# Nanobody mutations at the surface of a cyanovirin-N domain

The target is a cyanovirin-N domain-containing protein from sordariomyceta.

Target sequence: MHFNFPVVLTTLALATAATADRLIVNHYGFLSGNTYTGTFVTKYDSYIIGNVDGCHTNPGVPALNRLCMDFGKRRGHFTFNGQGKRCLKETSNDFAHCSDDFAWATCSKLYYDEVKCTW

Starting nanobody, numbered sequentially along the chain: QVQLVESGGGLVQAGGSLRLSCAASGSTISFLAMGWYRQAPGKQREVVATSFIGGVTNYADSVKGRFTISRDNDKNTVDLQMNNLKPEDTADYYCRAKDLNDFDDGLSYWGQGTQVTVSS

Predicted structure:
């Protein structure tokens, strides 16, 4: 007997996505280091940030004061002007094909969804 | 649409230095992987140096310690400082840009190139 879980997970994900912000990240892994580029997604629009590794002040999203990512711990946090800290957690890590003749080791698309802060 | 224009090529004696510059338009380089490539007559195009956002750089073994890639986000340029030049560095040098926020396209932009000739 199989229990189907998709309706509950879909409902929770849709509710979270409809009221929550997310960061979509392209990860490029090399022997020489890692590059993380990000797009911040709100209810109203998507904003290309570029480099999202570590902490960034005023990263080019209207009213977003700070964005800090810790990709080693698969989490992050951000603050809009006049608001308290809001948190991000990795919810998906999808391997991707890199269509580049650079010596890239790996490419992945990471999805970071807003969650209640526990850190 | 990103457009790239290289400059700074020329004739130089062995041991000399040149600085190549790549001016980008149509997009800020802060969102782009940038690279310098070269092609000598009768040879395949090869990567010389790359600069990814966040400070990650790579160099061909043949140029390590002699060439330095750098960005200027205010001028929207990527430069290649070439020191201690050798005759084997003689080639057409090309600037390349790639958008890192879009995995699924083959969008890679190339300049028209600048010639570097290193005489003995």
């Amino acid at each position: 007997m199989h229990f189907n879980f998709p309706v509950v997970l879909t409902t929770l994900a849709l509710a979270t996505a409809a009221t929550a912000d997310r960061l979509i990240v392209n990860h490029y892994g090399f022997l020489s280091g890692n590059t993380y580029t990000g797009t911040f997604v709100t209810k109203y629009d998507s904003y290309i940030i570029g480099n999202v590794d570590g902490c960034h002040t005023n990263p080019g999203v209207p009213a977003l004061n700070r964005l800090c990512m810790d990709f080693g711990k698969r989490r992050g946090h951000f603050t809009f002007n006049g608001q308290g800290k809001r948190c991000l957690k990795e919810t998906s890590n999808d391997f991707a094909h890199c269509s580049d003749d650079f010596a890239w080791a790996t490419c992945s698309k990471l999805y970071y969804d807003e969650v209640k802060c526990t850190w | 649409q990103v457009q790239l224009v290289e400059s700074g090529g020329g004739l130089v004696q062995a041991g000399g230095s040149l600085r190549l510059s790549c001016a980008a338009s149509g997009s800020t380089i802060s969102f782009l992987a940038m690279g310098w490539y070269r092609q000598a007559p009768g040879k395949q195009r090869e990567v010389v140096a790359t600069s990814f956002i966040g400070g990650v750089t790579n160099y061909a073994d043949s140029v390590k310690g002699r060439f330095t890639i750098s960005r200027d986000n205010d001028k929207n340029t990527v430069d290649l400082q070439m020191n201690n030049l050798k005759p084997e560095d003689t080639a057409d040098y090309y600037c390349r840009a790639k958008d890192l926020n879009d995995f699924d396209d083959g969008l890679s932009y190339w300049g028209q190139g600048t010639q570097v000739t290193v005489s003995s």

The structures and binding effects described here are all inferred by computation, and none has been observed experimentally.

## CDR3 against the target's strands

The first variant combines F52I in CDR2 with F103Y in CDR3, and its predicted binding is weaker than the starting design's. Originally, binder Phe52 rests against target Phe30, Thr35 and Phe102, while binder Phe103 covers a patch that includes target Asn26, Tyr28 and Ala96. The variant cannot be placed reliably on the target, so contacts cannot tell us whether the lost ring or the added hydroxyl matters.

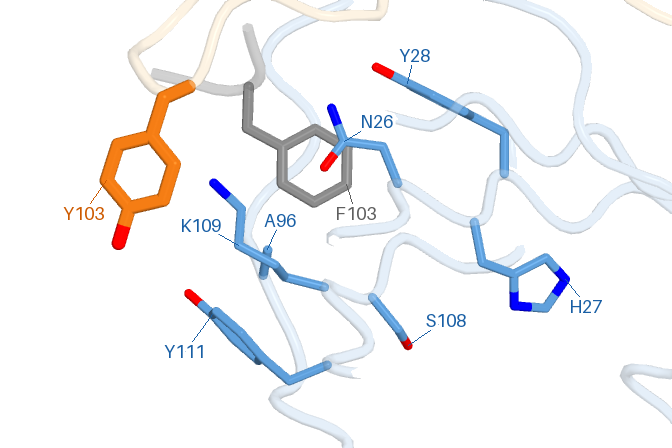
F103Y, overlaid on the earlier pose, with the old side chain gray, the new one orange and target residues including Asn26, Tyr28 and Lys109 blue. These views use one predicted model apiece and draw its polar contacts as dashes; some don't hold up in repeat predictions, and the text doesn't count them.

Pairing A33P in CDR1 with N101G in CDR3 also weakens predicted binding. Binder Ala33 has no consistent target partner, whereas binder Asn101 hydrogen-bonds to target Asn26 and Thr37 and touches Ile48. Again, no dependable binding geometry emerges to explain the loss.

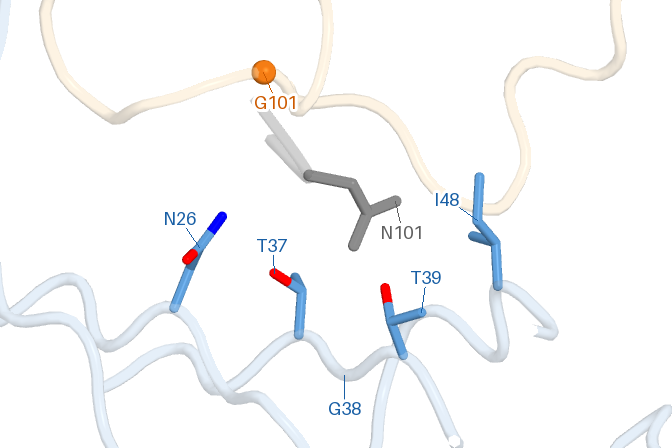
N101G, overlaid on the earlier pose, near target Asn26, Thr37 and Ile48.

With I29L in CDR1 accompanying N101G, predicted binding is much stronger, and this becomes the best design so far. Glycine gives up the side-chain contacts but keeps the backbone hydrogen bond to target Asn26. Binder position 29 makes no lasting contact before or after.

The nanobody also shifts: its Leu32 now meets target Tyr28 and Phe102, while its Phe31 leaves target Ile48 and Gly50. A small, flexible glycine may allow this repositioning. Since the previous variant also has glycine, the difference between them lies in A33P, I29L or both.

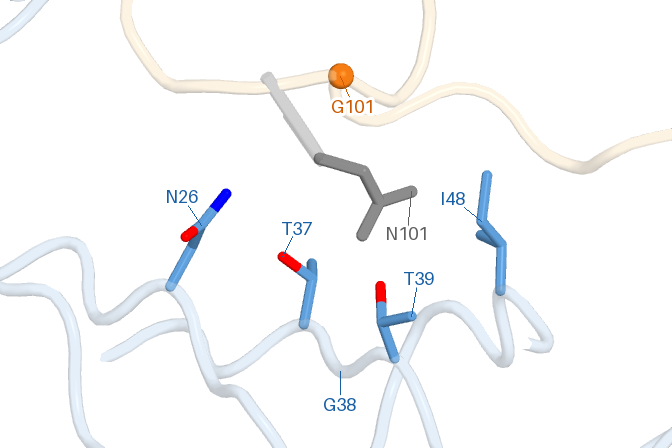
N101G beside target Asn26, Thr37 and Ile48.

Adding F52L and G101I to this design makes predicted binding much weaker. Binder Leu52 still reaches target Phe30 and Phe102, but binder Ile101 loses the backbone bond to target Asn26 and only grazes the surface. A branched side chain may keep the loop from lying close enough, although the smaller residue at 52 could contribute.

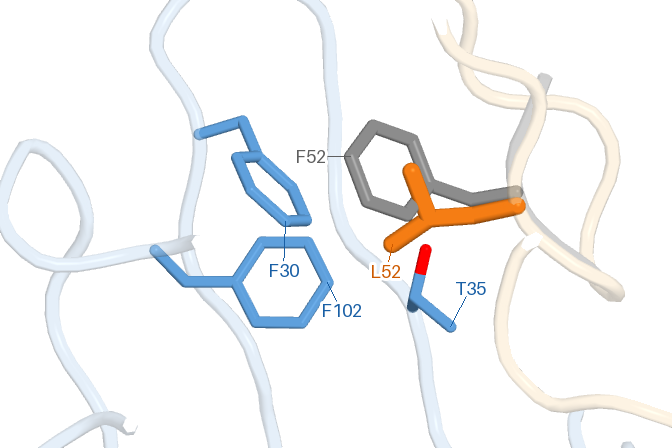
F52L among target Phe30, Thr35 and Phe102.

A33E together with L100R in CDR3 likewise gives much weaker predicted binding. Binder Leu100 lies against target Thr37 and Gly50; arginine trades Thr37 for Ile48 and hydrogen-bonds to the Ile49 backbone. Binder Glu33 merely brushes target Phe102. Neither new charge finds a salt bridge, so the cost of shedding water may outweigh the added contacts.

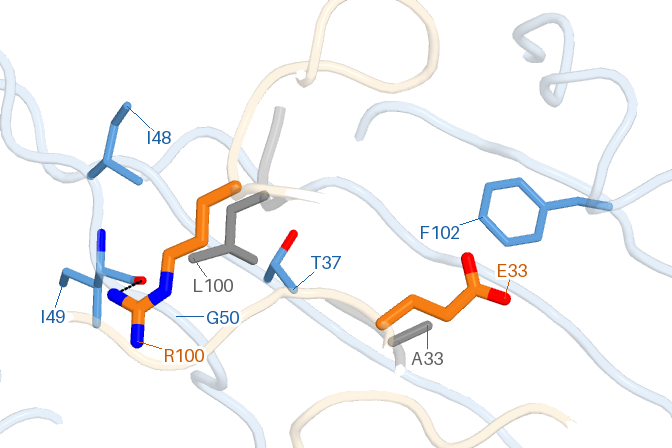
L100R and A33E with target Thr37, Ile48, Ile49, Gly50 and Phe102.

The variant carrying I53N in CDR2 and F103R is predicted to bind much more weakly. In the best design so far, Ile53 leans on target Gly50 and Asn51, and binder Phe103 covers the patch around target Tyr28. Replacing both with polar residues plausibly sacrifices hydrophobic packing, but the variant's placement is too uncertain to check.

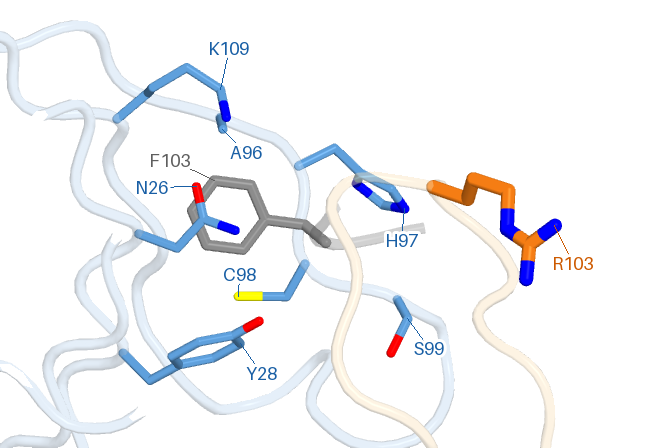
F103R, overlaid on the earlier pose, near target Asn26, Tyr28, Ala96 and Lys109.

Two CDR3 mutations, G101P and G106S, together weaken predicted binding. Proline restricts the backbone and has no amide hydrogen to donate, and the bond to target Asn26 disappears, as it does with isoleucine. Binder Phe103 also loses target Lys109. Neither residue at binder position 106 engages the target consistently, making proline the likelier cause.

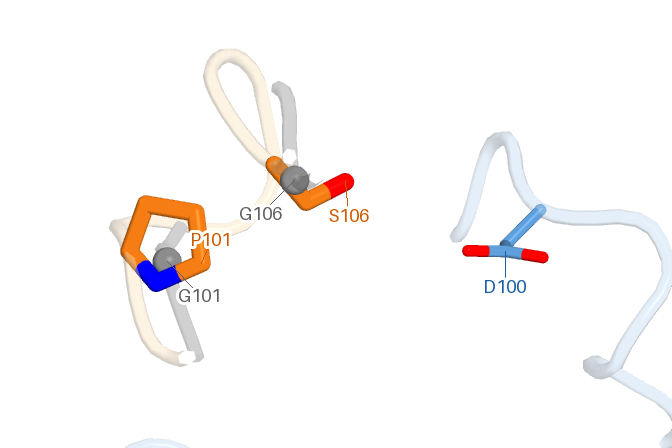
G101P and G106S, shown with target Asp100.

Predicted binding is also weaker with L100Y and S108P, both in CDR3. Tyrosine keeps leucine's partners, target Thr37 and Gly50, so its extra bulk reaches nothing new. Proline removes a faint contact with target Asp101. Elsewhere, binder Lys98 gains a hydrogen bond to target Ser99, but CDR2 loses contacts with target Gly50 and Ser32, suggesting that changes in one loop can unsettle another.

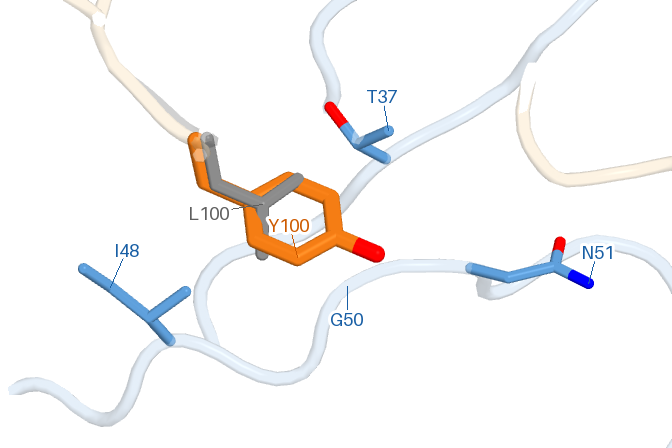
L100Y beside target Thr37, Ile48, Gly50 and Asn51.

## CDR1, CDR2 and the target's aromatic residues

S30P in CDR1 with F52M strengthens predicted binding, and both mutations are carried forward. Binder Met52 keeps target Phe30 and Phe102 and adds Thr35, while binder Ala33 now also touches Phe102. Methionine is hydrophobic but flexible, so it may fit these rings better than a rigid phenylalanine does. Binder position 30 has no regular target contact, although proline could help by stiffening the loop.

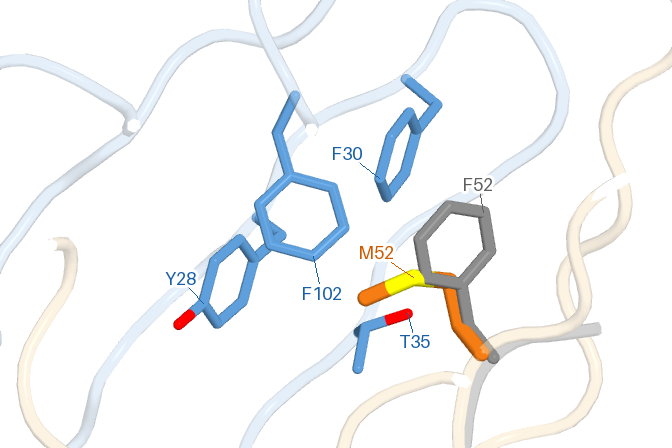
F52M among target Tyr28, Phe30, Thr35 and Phe102.

L29I and M52F restore two starting residues, and predicted binding becomes weaker. Binder position 52 loses target Thr35, binder Ala33 loses target Phe102, and position 29 gives up a glancing contact with target Ile48. The reversal supports a role for methionine, though it does not isolate it.

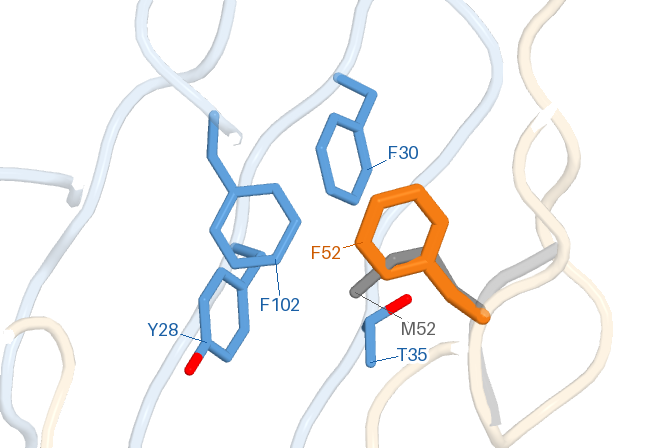
M52F with target Tyr28, Phe30, Thr35 and Phe102.

At the same positions, L29F and M52R produce much weaker predicted binding. Binder Phe29 only skims target Ile48, as leucine does. Arginine keeps methionine's neighbors but brings a charge into a largely nonpolar site, which may be costly. Other contacts disappear too, including the salt bridge from binder Lys98 to target Asp101 and the hydrogen bond from binder Asn58 to target Ser32.

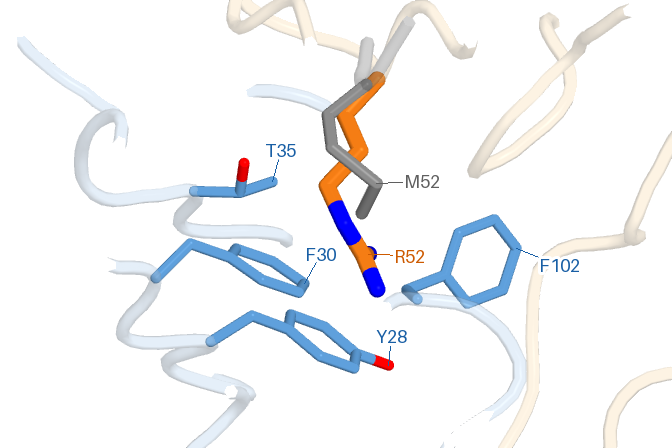
M52R amid target Tyr28, Phe30, Thr35 and Phe102.

Further along CDR2, V56Q with N58T weakens predicted binding greatly. Binder Val56 nestles against target Phe30, Ser32, Gly33 and Asn34, whereas the longer, polar glutamine retains only Phe30. Target Ser32 also loses its hydrogen bonds to binder position 58 and the backbone of binder Thr57. This turn of the target seems to suit a compact hydrophobic residue alongside a polar group with asparagine's reach.

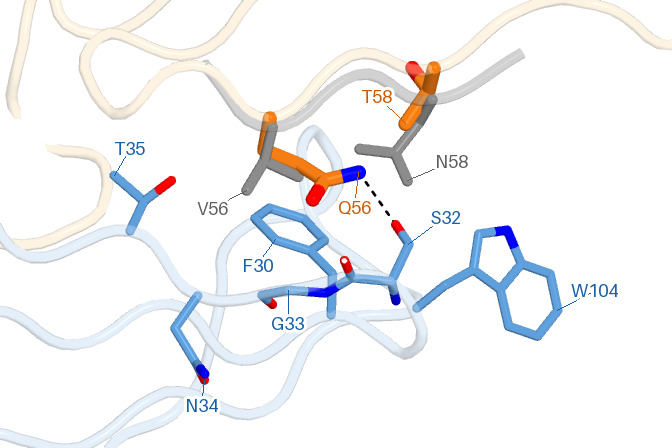
V56Q and N58T near target Phe30, Ser32, Gly33 and Asn34.

When M52N is combined with R96Q in CDR3, predicted binding is much weaker. Binder Asn52 hydrogen-bonds to target Thr35 but leaves Phe30 and Phe102. Binder Gln96 replaces the salt bridge to target Asp101 with a hydrogen bond, and binder Ser108 adds another. These polar contacts apparently cannot make up for the lost packing and charge pairing.

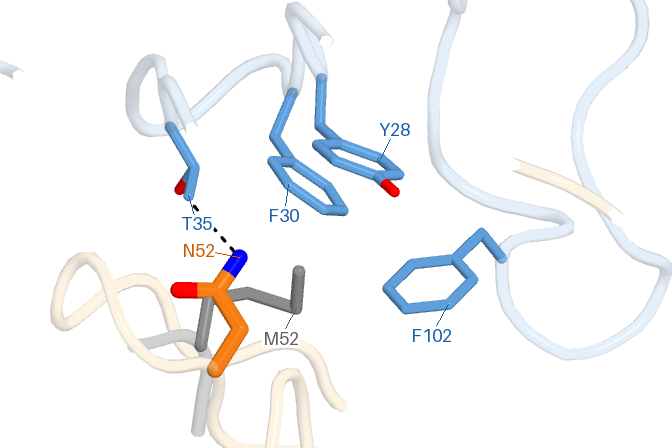
M52N beside target Tyr28, Phe30, Thr35 and Phe102.

L32M in CDR1 and T57Y in CDR2 leave predicted binding far weaker. Binder Leu32 spans target Tyr28 and Phe102, but methionine holds neither. Binder Tyr57 preserves the bond to target Ser32, which runs through the backbone. The contacts therefore point toward position 32: a side chain that suits one aromatic site need not suit the next.

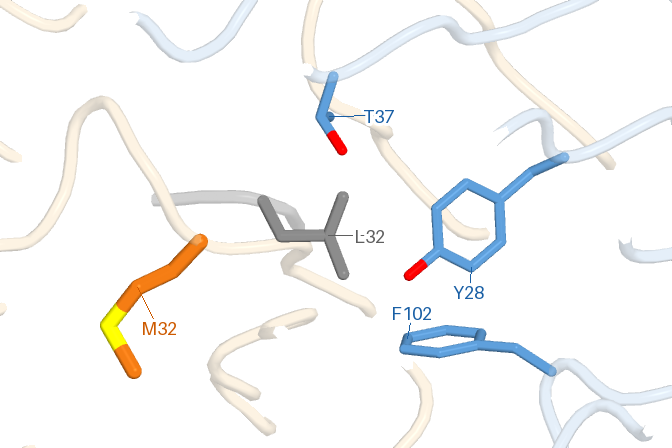
L32M with target Tyr28, Thr37 and Phe102.

## Around target Asp101, Tyr28 and Asn51

With R96Y and D104F in CDR3, predicted binding is stronger, giving a new best design so far. Binder Tyr96 exchanges the salt bridge to target Asp101 for packing and a hydrogen bond, so a positive charge at 96 appears dispensable.

Binder Asp104 hydrogen-bonds to the backbone of target Ser99; phenylalanine instead covers target Asn26, Tyr28, Ala96, Cys107 and Ser108. It takes over this patch from binder Phe103, which keeps target Lys109. Binder Tyr37, in the framework, also gains a bond to the backbone of target Asp101. The rearranged loop may fit more closely, but neither mutation can be credited alone.

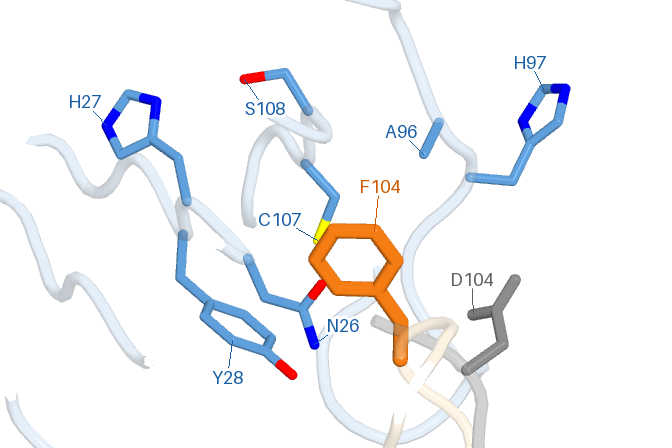
D104F, with the old binder overlaid on the new pose, near target Asn26, Tyr28, Ala96, Cys107 and Ser108.

Introducing I53D and T57Q into CDR2 of this design weakens predicted binding. Binder Asp53 hydrogen-bonds to the backbone of target Asn51 but gives up isoleucine's packing against Gly50 and Asn51. Binder position 57 again keeps its backbone bond to target Ser32, so the lost hydrophobic contact is the more plausible explanation.

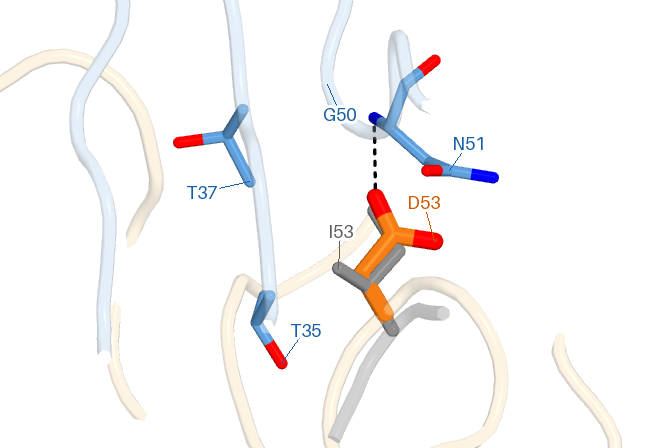
I53D beside target Thr35, Thr37, Gly50 and Asn51.

## The whole interface

The best design overall carries I29L, S30P, F52M, R96Y, N101G and D104F. Its predicted binding is much stronger than the starting nanobody's, and its interface is modelled with confidence.

Final sequence: QVQLVESGGGLVQAGGSLRLSCAASGSTLPFLAMGWYRQAPGKQREVVATSMIGGVTNYADSVKGRFTISRDNDKNTVDLQMNNLKPEDTADYYCYAKDLGDFFDGLSYWGQGTQVTVSS

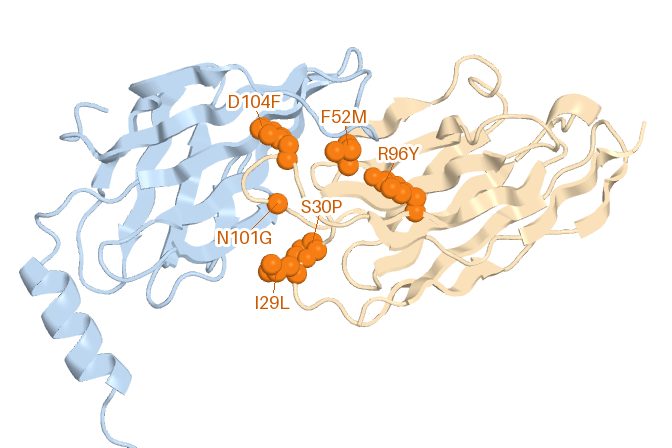
The final complex, with the target pale blue, the binder pale orange and side chains that differ from the start as orange spheres.

The predictions favor a binder that covers this target's aromatic residues with well-fitted hydrophobic side chains: leucine at 32, methionine at 52, valine at 56 and a CDR3 phenylalanine, here at 104, over target Tyr28. Binder Ile53 and Leu100 extend that packing around target Gly50.

They also favor specific polar contacts: binder Tyr96 and Lys98 at target Asp101, binder Asn58 and the position 57 backbone at target Ser32, and a glycine at binder position 101 whose backbone meets target Asn26.

Because the mutations come in pairs, preferences at single positions remain inferences. With that caution, the predictions argue against isoleucine or proline at binder position 101, methionine at 32, and charged or strongly polar replacements at the hydrophobic positions, even when they add a hydrogen bond.